# A small binder for the strands of a bacterial VOC domain

A tyrosine flanked by two arginines marks the strand at the center of this site, on a bacterial VOC domain-containing protein. The binding effects described here, like the structures, are computed estimates that experiments would have to confirm.

Target: MSQQSKNTSASLIPCLRYRDVAKAIDWLRHAFGFECQRQYRDEQVGITHAQLAFGNGMLMVGPVADSEYGRQLRQPDEIGGASTQGIYVIVNSADALYAQAKAAGAQIVVELKDEDYGGRGFTCRDIEGHLWSFGTYDPWADEAAGTVAQA

Starting minibinder, 67 residues: QLEDITLNKKQTDGLTILFKEKFDKRKYELFKSAREIGNNGVYYALLFLLERKYPDEFEEIMRKYRR

The two are predicted to dock like this:
């Protein structure tokens, strides 16, 4: 713990880039239930940065950019529809979120199911192909993972 | 509550000068570098720090260069 921040809600914040960031923000709010907490616009180019909250977690999004930093990031369609990361989100009801995401057009990759270790979840790709998993399994609530009888 | 901040070039440049005036050299170089290389997480975190610590001066720059 010597280098961890002492007073923060979430220590890890995923950062994603979108080609149409305004549309992506609206989609993430509608499909996944994110709340846009803060966004910055440049008058000429539109949204340049936004911070979306989900419970105690946060996602940062911004436009794809041909900058020194931006060139370190590839979009899913540039690498064969794959991703080099996935984001796991703890939710209260995987079924409700699955229905909401599917209705918004998320591409289901792993169908909604119960997990052998407990909990229930699914995996999908968002409007621009980024990979997301949603599940009721909460590693923080069950520190010993599987300490209760199997369902 | 959404905080939605629109910046034009003159506002961005003015806030950069304000950052240089209010923070030490190390933090200013980080702010400049993050903007130049497109490291948005760092850049906007430092911009937010400027707004939080110097809100009146920040708003004055925003008003002064609004078109």

That tyrosine is the target's Tyr40, between Arg38 and Arg41. The binder's first strand pairs with this stretch through backbone hydrogen bonds, while its third helix lies against Arg38, Tyr40, Thr48 and His49. Each design adds mutations to the incumbent, the best binder so far.

Design 1. L7N/L47E replaces two binder leucines: Leu7, whose backbone bonds to target Arg41 and Glu43, and Leu47, which rests on target Tyr40. The pair is predicted to diminish binding greatly. No reliable pose emerges; losing hydrophobic surface may be responsible, but the mutations cannot be judged separately.

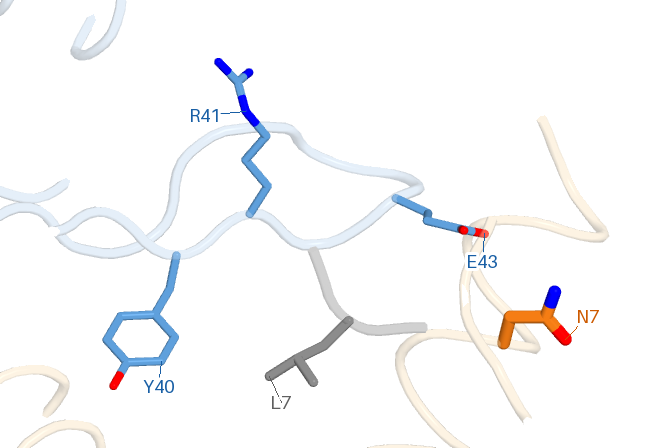
L7N overlaid on the incumbent's pose near target Tyr40, Arg41 and Glu43, with the old side chain gray, the new orange and target residues blue. These views use one predicted model apiece and draw its polar contacts as dashes; the text counts only contacts that most of the models share.

Design 2. L7Q changes only the strand leucine paired with target Arg41 and Glu43. By the model, this design is less likely to bind. Glutamine keeps both backbone bonds, so the contacts offer no explanation; leucine may help seat the strand against the binder's own core.

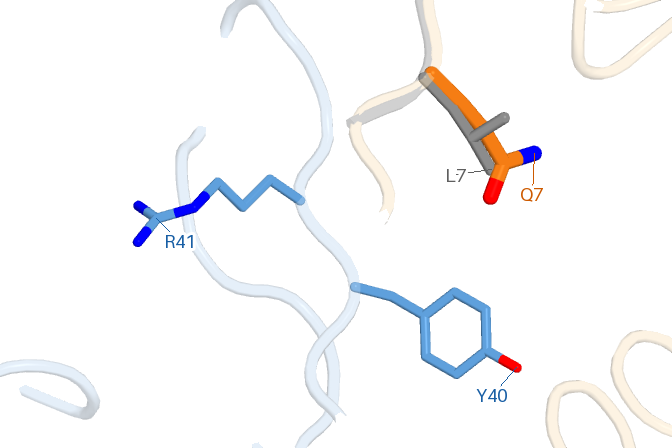
L7Q beside target Tyr40 and Arg41.

Design 3. G41D adds a side chain in the third helix, where glycine only grazes target His49 and Met60. It is predicted to boost binding and becomes the incumbent. Asp41 meets target Cys15, His49 and Met60 and forms a salt bridge with Arg17, which loses its bond to the binder's Gly38 backbone. Filling the gap with a complementary charge probably outweighs that loss and the lapse of binder Arg67's salt bridge to target Glu43.

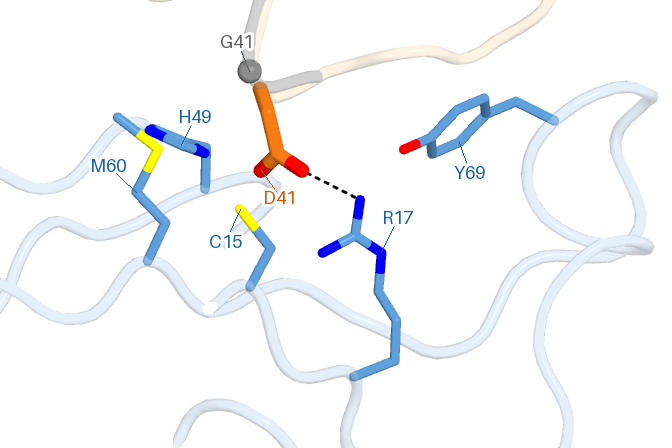
G41D among target Cys15, Arg17, His49, Met60 and Tyr69.

Design 4. L7K puts a positive charge on the residue whose backbone pairs with target Arg41 and Glu43. The complex is predicted to be severely destabilized, and no dependable pose is found. Any attraction to Glu43 apparently cannot make up for losing leucine.

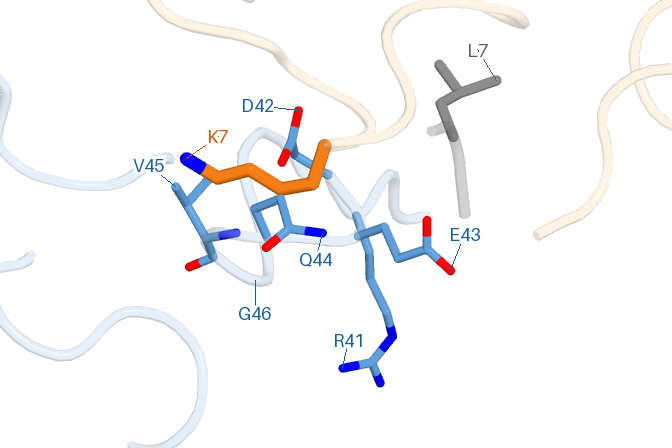
L7K overlaid on the incumbent's pose near target Arg41, Asp42 and Glu43.

Design 5. Y44M/E51W alters the third helix. Binder Tyr44 lies against target Tyr40, Thr48 and His49 and hydrogen-bonds to Thr48, while Glu51 forms a salt bridge with target Arg38. Predicted binding diminishes sharply. Methionine loses Thr48, tryptophan finds no stable partner, and binder Asn40 releases the target's Thr48 backbone. Either mutation could be responsible.

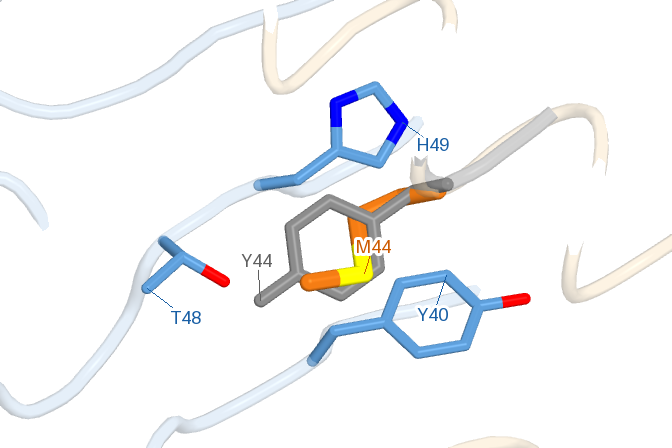
Y44M beside target Tyr40, Thr48 and His49.

Design 6. Q1S/L7H changes the binder's first residue, which skims target Glu35 and Gln37, and the leucine paired with Arg41 and Glu43. The model makes this design far less likely to bind. Serine only brushes Gln37. Histidine keeps the backbone bonds and reaches target Tyr40, which binder Leu47 leaves. Earlier results make position 7 the likelier cause, though it is not isolated here.

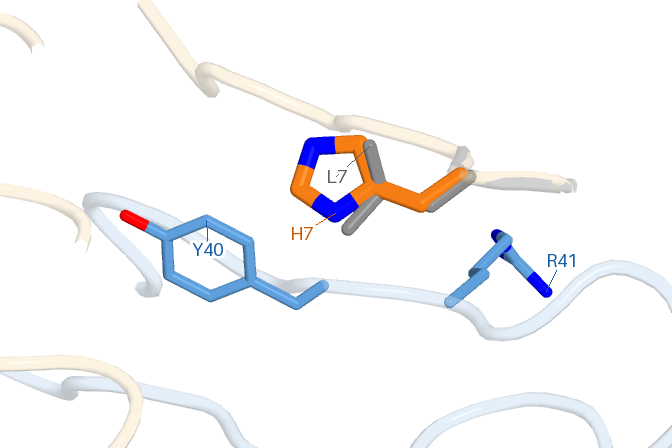
L7H beside target Tyr40 and Arg41.

Design 7. L2M swaps a binder loop leucine that lies along the target from Cys36 to Gln39. Predicted binding is essentially unchanged, and the incumbent stays. Methionine touches only Cys36 and Gln39, suggesting that the other contacts contribute little.

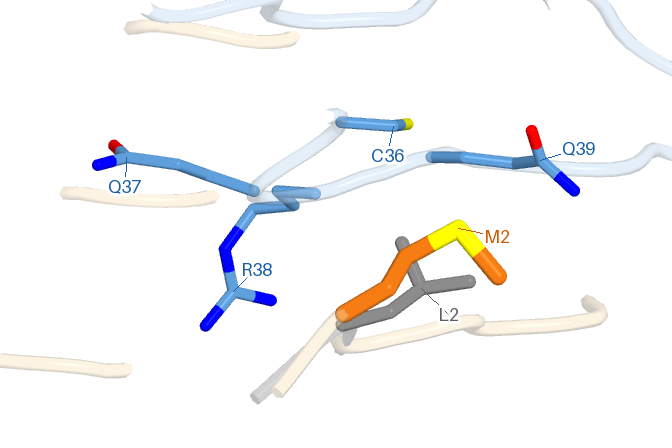
L2M along target Cys36 to Gln39.

Design 8. Y44L removes the binder ring that touches target Tyr40, Thr48 and His49, along with its hydrogen bond. This is predicted to destabilize the complex greatly. Leucine reaches all three residues but has no hydroxyl for Thr48. Binder Asn40 also loses Thr48, and Leu47 loses Tyr40, so the tyrosine may position its neighbors.

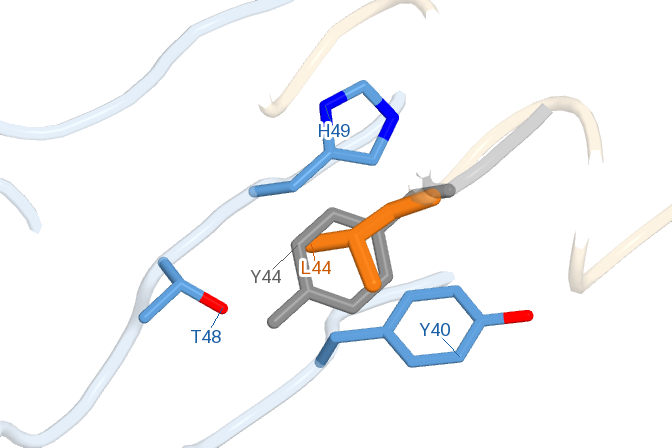
Y44L against target Tyr40, Thr48 and His49.

Design 9. Y44L/F48Y repeats that mutation and adds a hydroxyl to binder Phe48, which rests on target Arg38. The design is less likely to bind than the incumbent, by the model. Tyr48 stays on Arg38, Leu44 again lacks the hydrogen bond, and binder Asp41 gains one to target His49. The setback is smaller than with Y44L alone, suggesting that F48Y partly compensates.

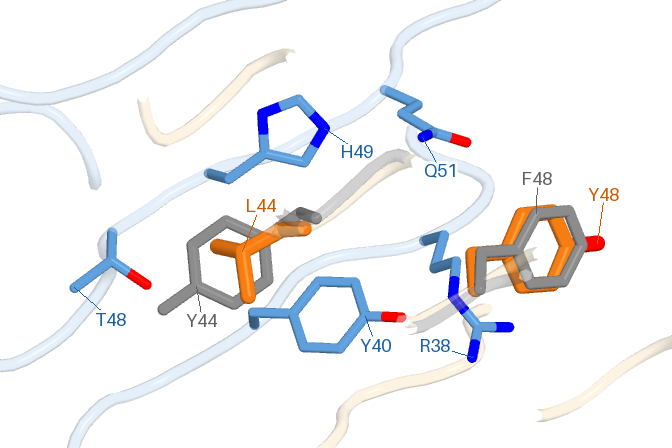
Y44L/F48Y with target Arg38, Tyr40, Thr48, His49 and Gln51.

Design 10. Y44V puts a short, branched residue in place of the tyrosine bonded to target Thr48. A large drop in binding is predicted. Valine touches target Tyr40 and His49 but misses Thr48, as does binder Asn40. Hydrophobicity alone seems no substitute for tyrosine's reach and hydroxyl.

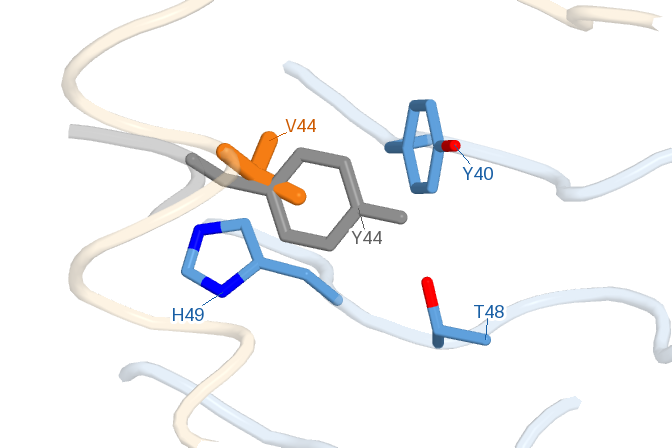
Y44V near target Tyr40, Thr48 and His49.

Design 11. L2V shortens the binder leucine spanning target Cys36 to Gln39. The design is about as likely to bind, by the model, and is not carried forward. Valine retains only Cys36, another sign that this end of the binder is tolerant.

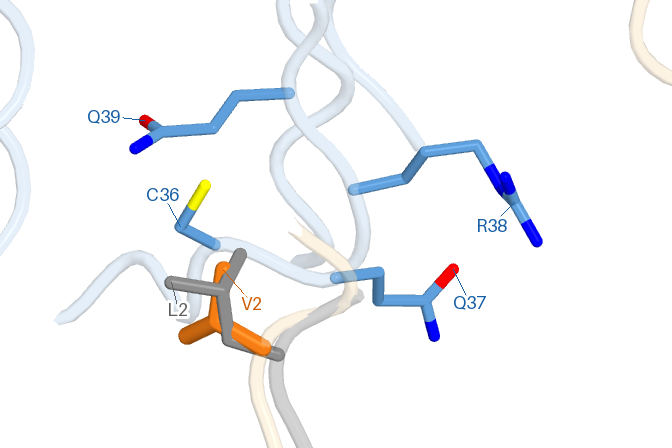
L2V beside target Cys36 to Gln39.

Design 12. I5Y enlarges a binder strand residue that touches target Tyr40 and shares backbone bonds with Gln39 and Arg41. It is predicted to diminish binding. Tyrosine preserves these contacts, but binder Asp4 no longer lies against Arg41. The ring may fit less well than isoleucine, whose branched shape suits strands.

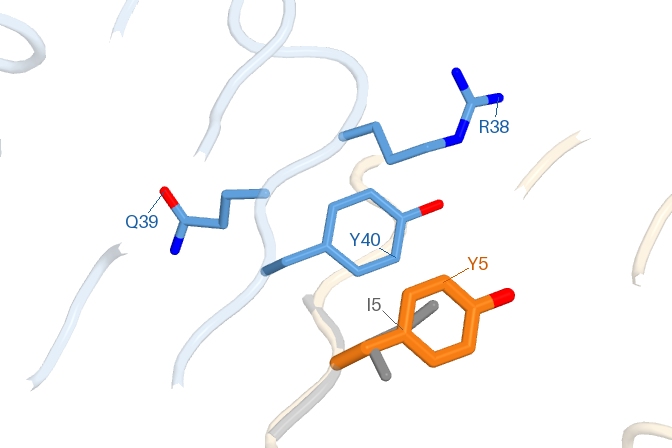
I5Y with target Arg38, Gln39 and Tyr40.

Design 13. N8L/N39K replaces two binder loop asparagines, which touch target Glu43 and Tyr69 respectively. The predicted complex is much less stable. Both new residues keep those partners, but binder Asp41 loses its salt bridge to target Arg17 and its contact with His49. The added positive charge may disturb that pairing, although this design cannot separate the mutations.

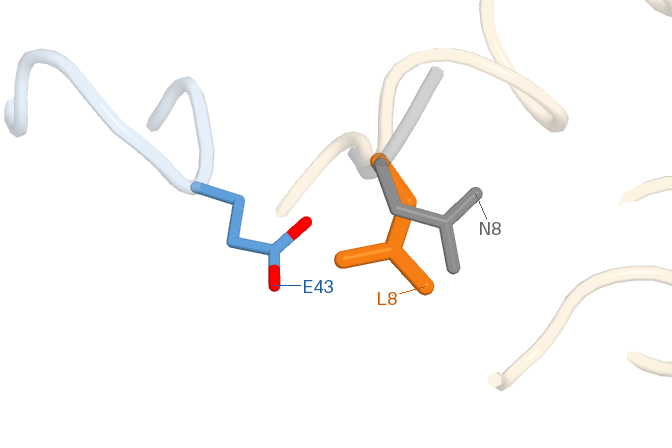
N8L beside target Glu43.

Design 14. E3K reverses the charge of a binder strand residue that forms a salt bridge with target Arg38 and backbone bonds with Gln37 and Gln39. Predicted binding holds about level, leaving the incumbent in place. Lysine keeps the backbone bonds and still lies against Arg38, so the salt bridge appears dispensable.

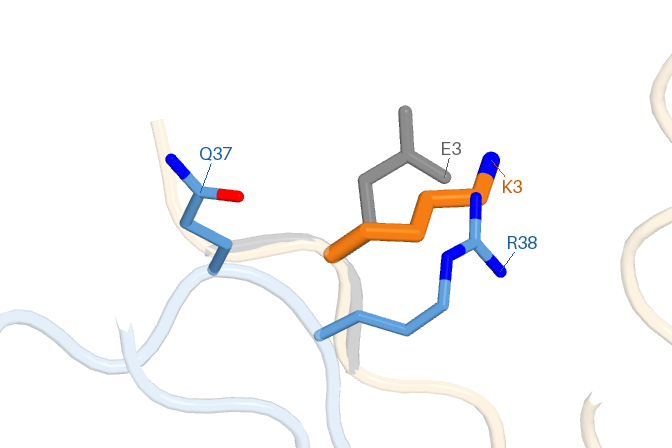
E3K beside target Gln37 and Arg38.

Design 15. F48T trades the binder ring resting on target Arg38 for a small polar side chain. It is predicted to stabilize the complex and joins G41D in the new incumbent. Threonine keeps Arg38 and adds hydrogen bonds to target Tyr40 and Gln51. Satisfying these polar groups probably outweighs the loss of binder Asn40's hydrogen bond and of Asp41's contacts with target His49 and Met60.

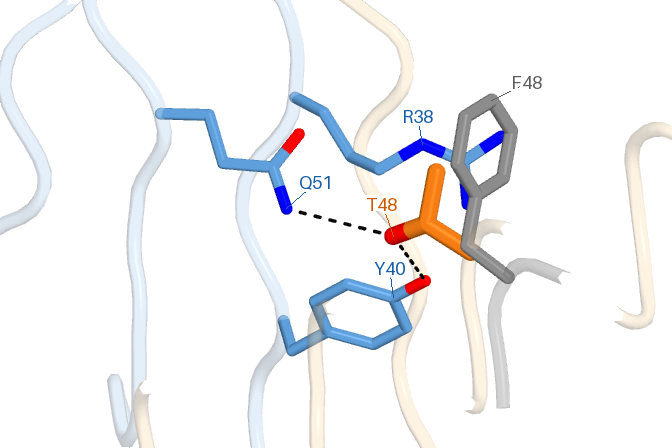
F48T among target Arg38, Tyr40 and Gln51.

Design 16. N39K now changes only the binder asparagine touching target Tyr69. Binding becomes far less likely, by the model. Lysine stays on Tyr69, but binder Ile37 loses its packing there, and target Arg17 exchanges the Asp41 salt bridge for the binder's Gly38 backbone. Design 13 shows the same shifts, suggesting that lysine unsettles this charge pair.

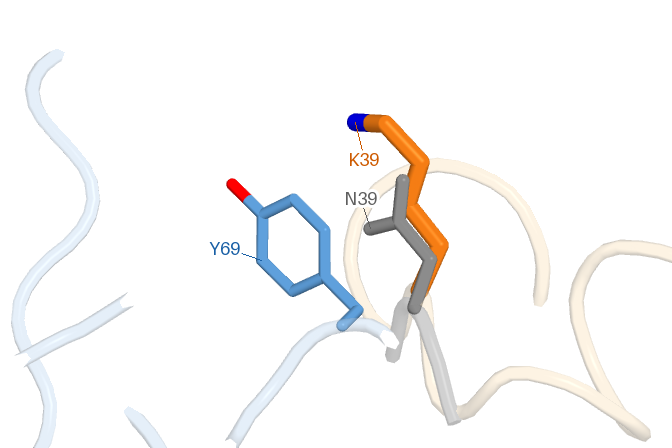
N39K beside target Tyr69.

Design 17. L7F puts an aromatic ring on the binder residue paired with target Arg41 and Glu43. The mutation is predicted to destabilize the complex. Phenylalanine keeps the pairing and reaches target Tyr40, but binder Leu47 loses that contact and binder Thr48 loses its backbone bond there, despite gains at binder Asn40 and Asp41. Like histidine, the ring may crowd the helix, so leucine's shape seems to matter alongside its hydrophobicity.

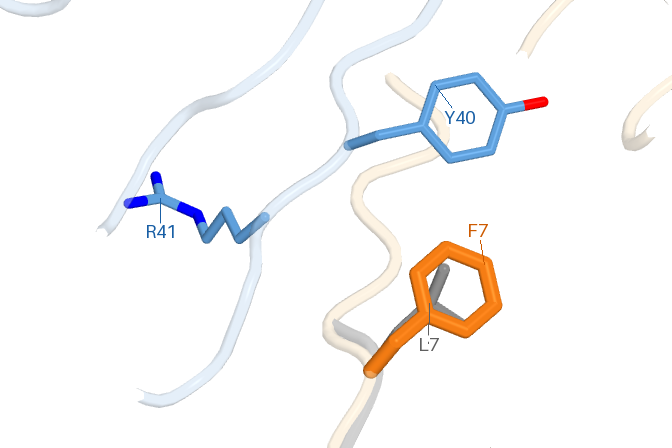
L7F beside target Tyr40 and Arg41.

Design 18. E3I/E51H replaces both binder glutamates that form salt bridges with target Arg38. Together the mutations are predicted to boost binding, and both are kept. Ile3 preserves the strand pairing and lies against Arg38, while His51 hydrogen-bonds to it. Isoleucine may firm up the strand as histidine supplies a polar partner, but neither can be credited alone.

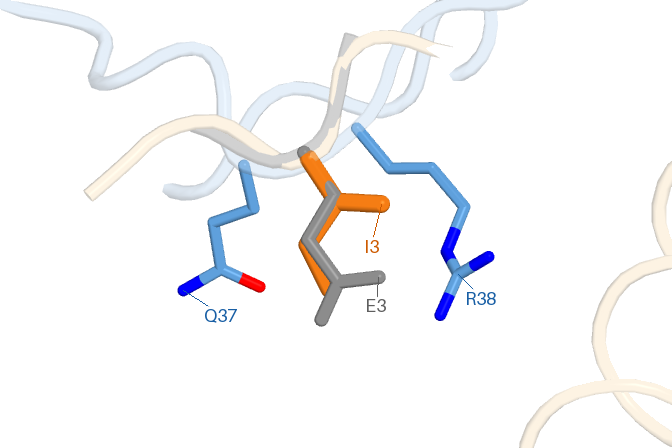
E3I beside target Gln37 and Arg38.

Design 18 is the best overall. It carries E3I/G41D/F48T/E51H and is far more likely to bind than the starting design, by the model, with a confidently predicted interface.

Final binder: QLIDITLNKKQTDGLTILFKEKFDKRKYELFKSAREIGNNDVYYALLTLLHRKYPDEFEEIMRKYRR

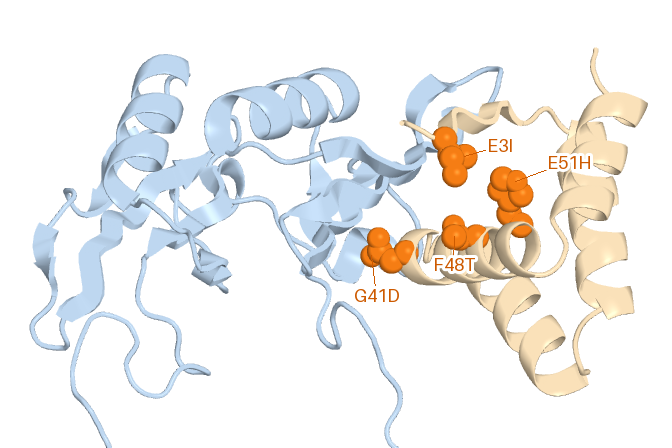
The final complex, with the target pale blue, the binder pale orange and the mutated side chains as orange spheres.

The predictions favor a binder strand, residues 3 to 7, paired with the target backbone from Gln37 to Glu43, with isoleucine at position 5 and leucine at 7. On the binder's third helix they favor aspartate at 41 facing target Arg17, tyrosine at 44 bonding to target Thr48, and a small hydroxyl-bearing residue at 48 for target Tyr40 and Gln51. Target Arg38 appears to need no acidic partner, being well served by binder Ile3 and His51 together, and binder position 2 accepts methionine or valine. The predictions argue against polar, charged or aromatic residues at binder position 7, tyrosine at 5, aliphatic residues at 44, and lysine at 39.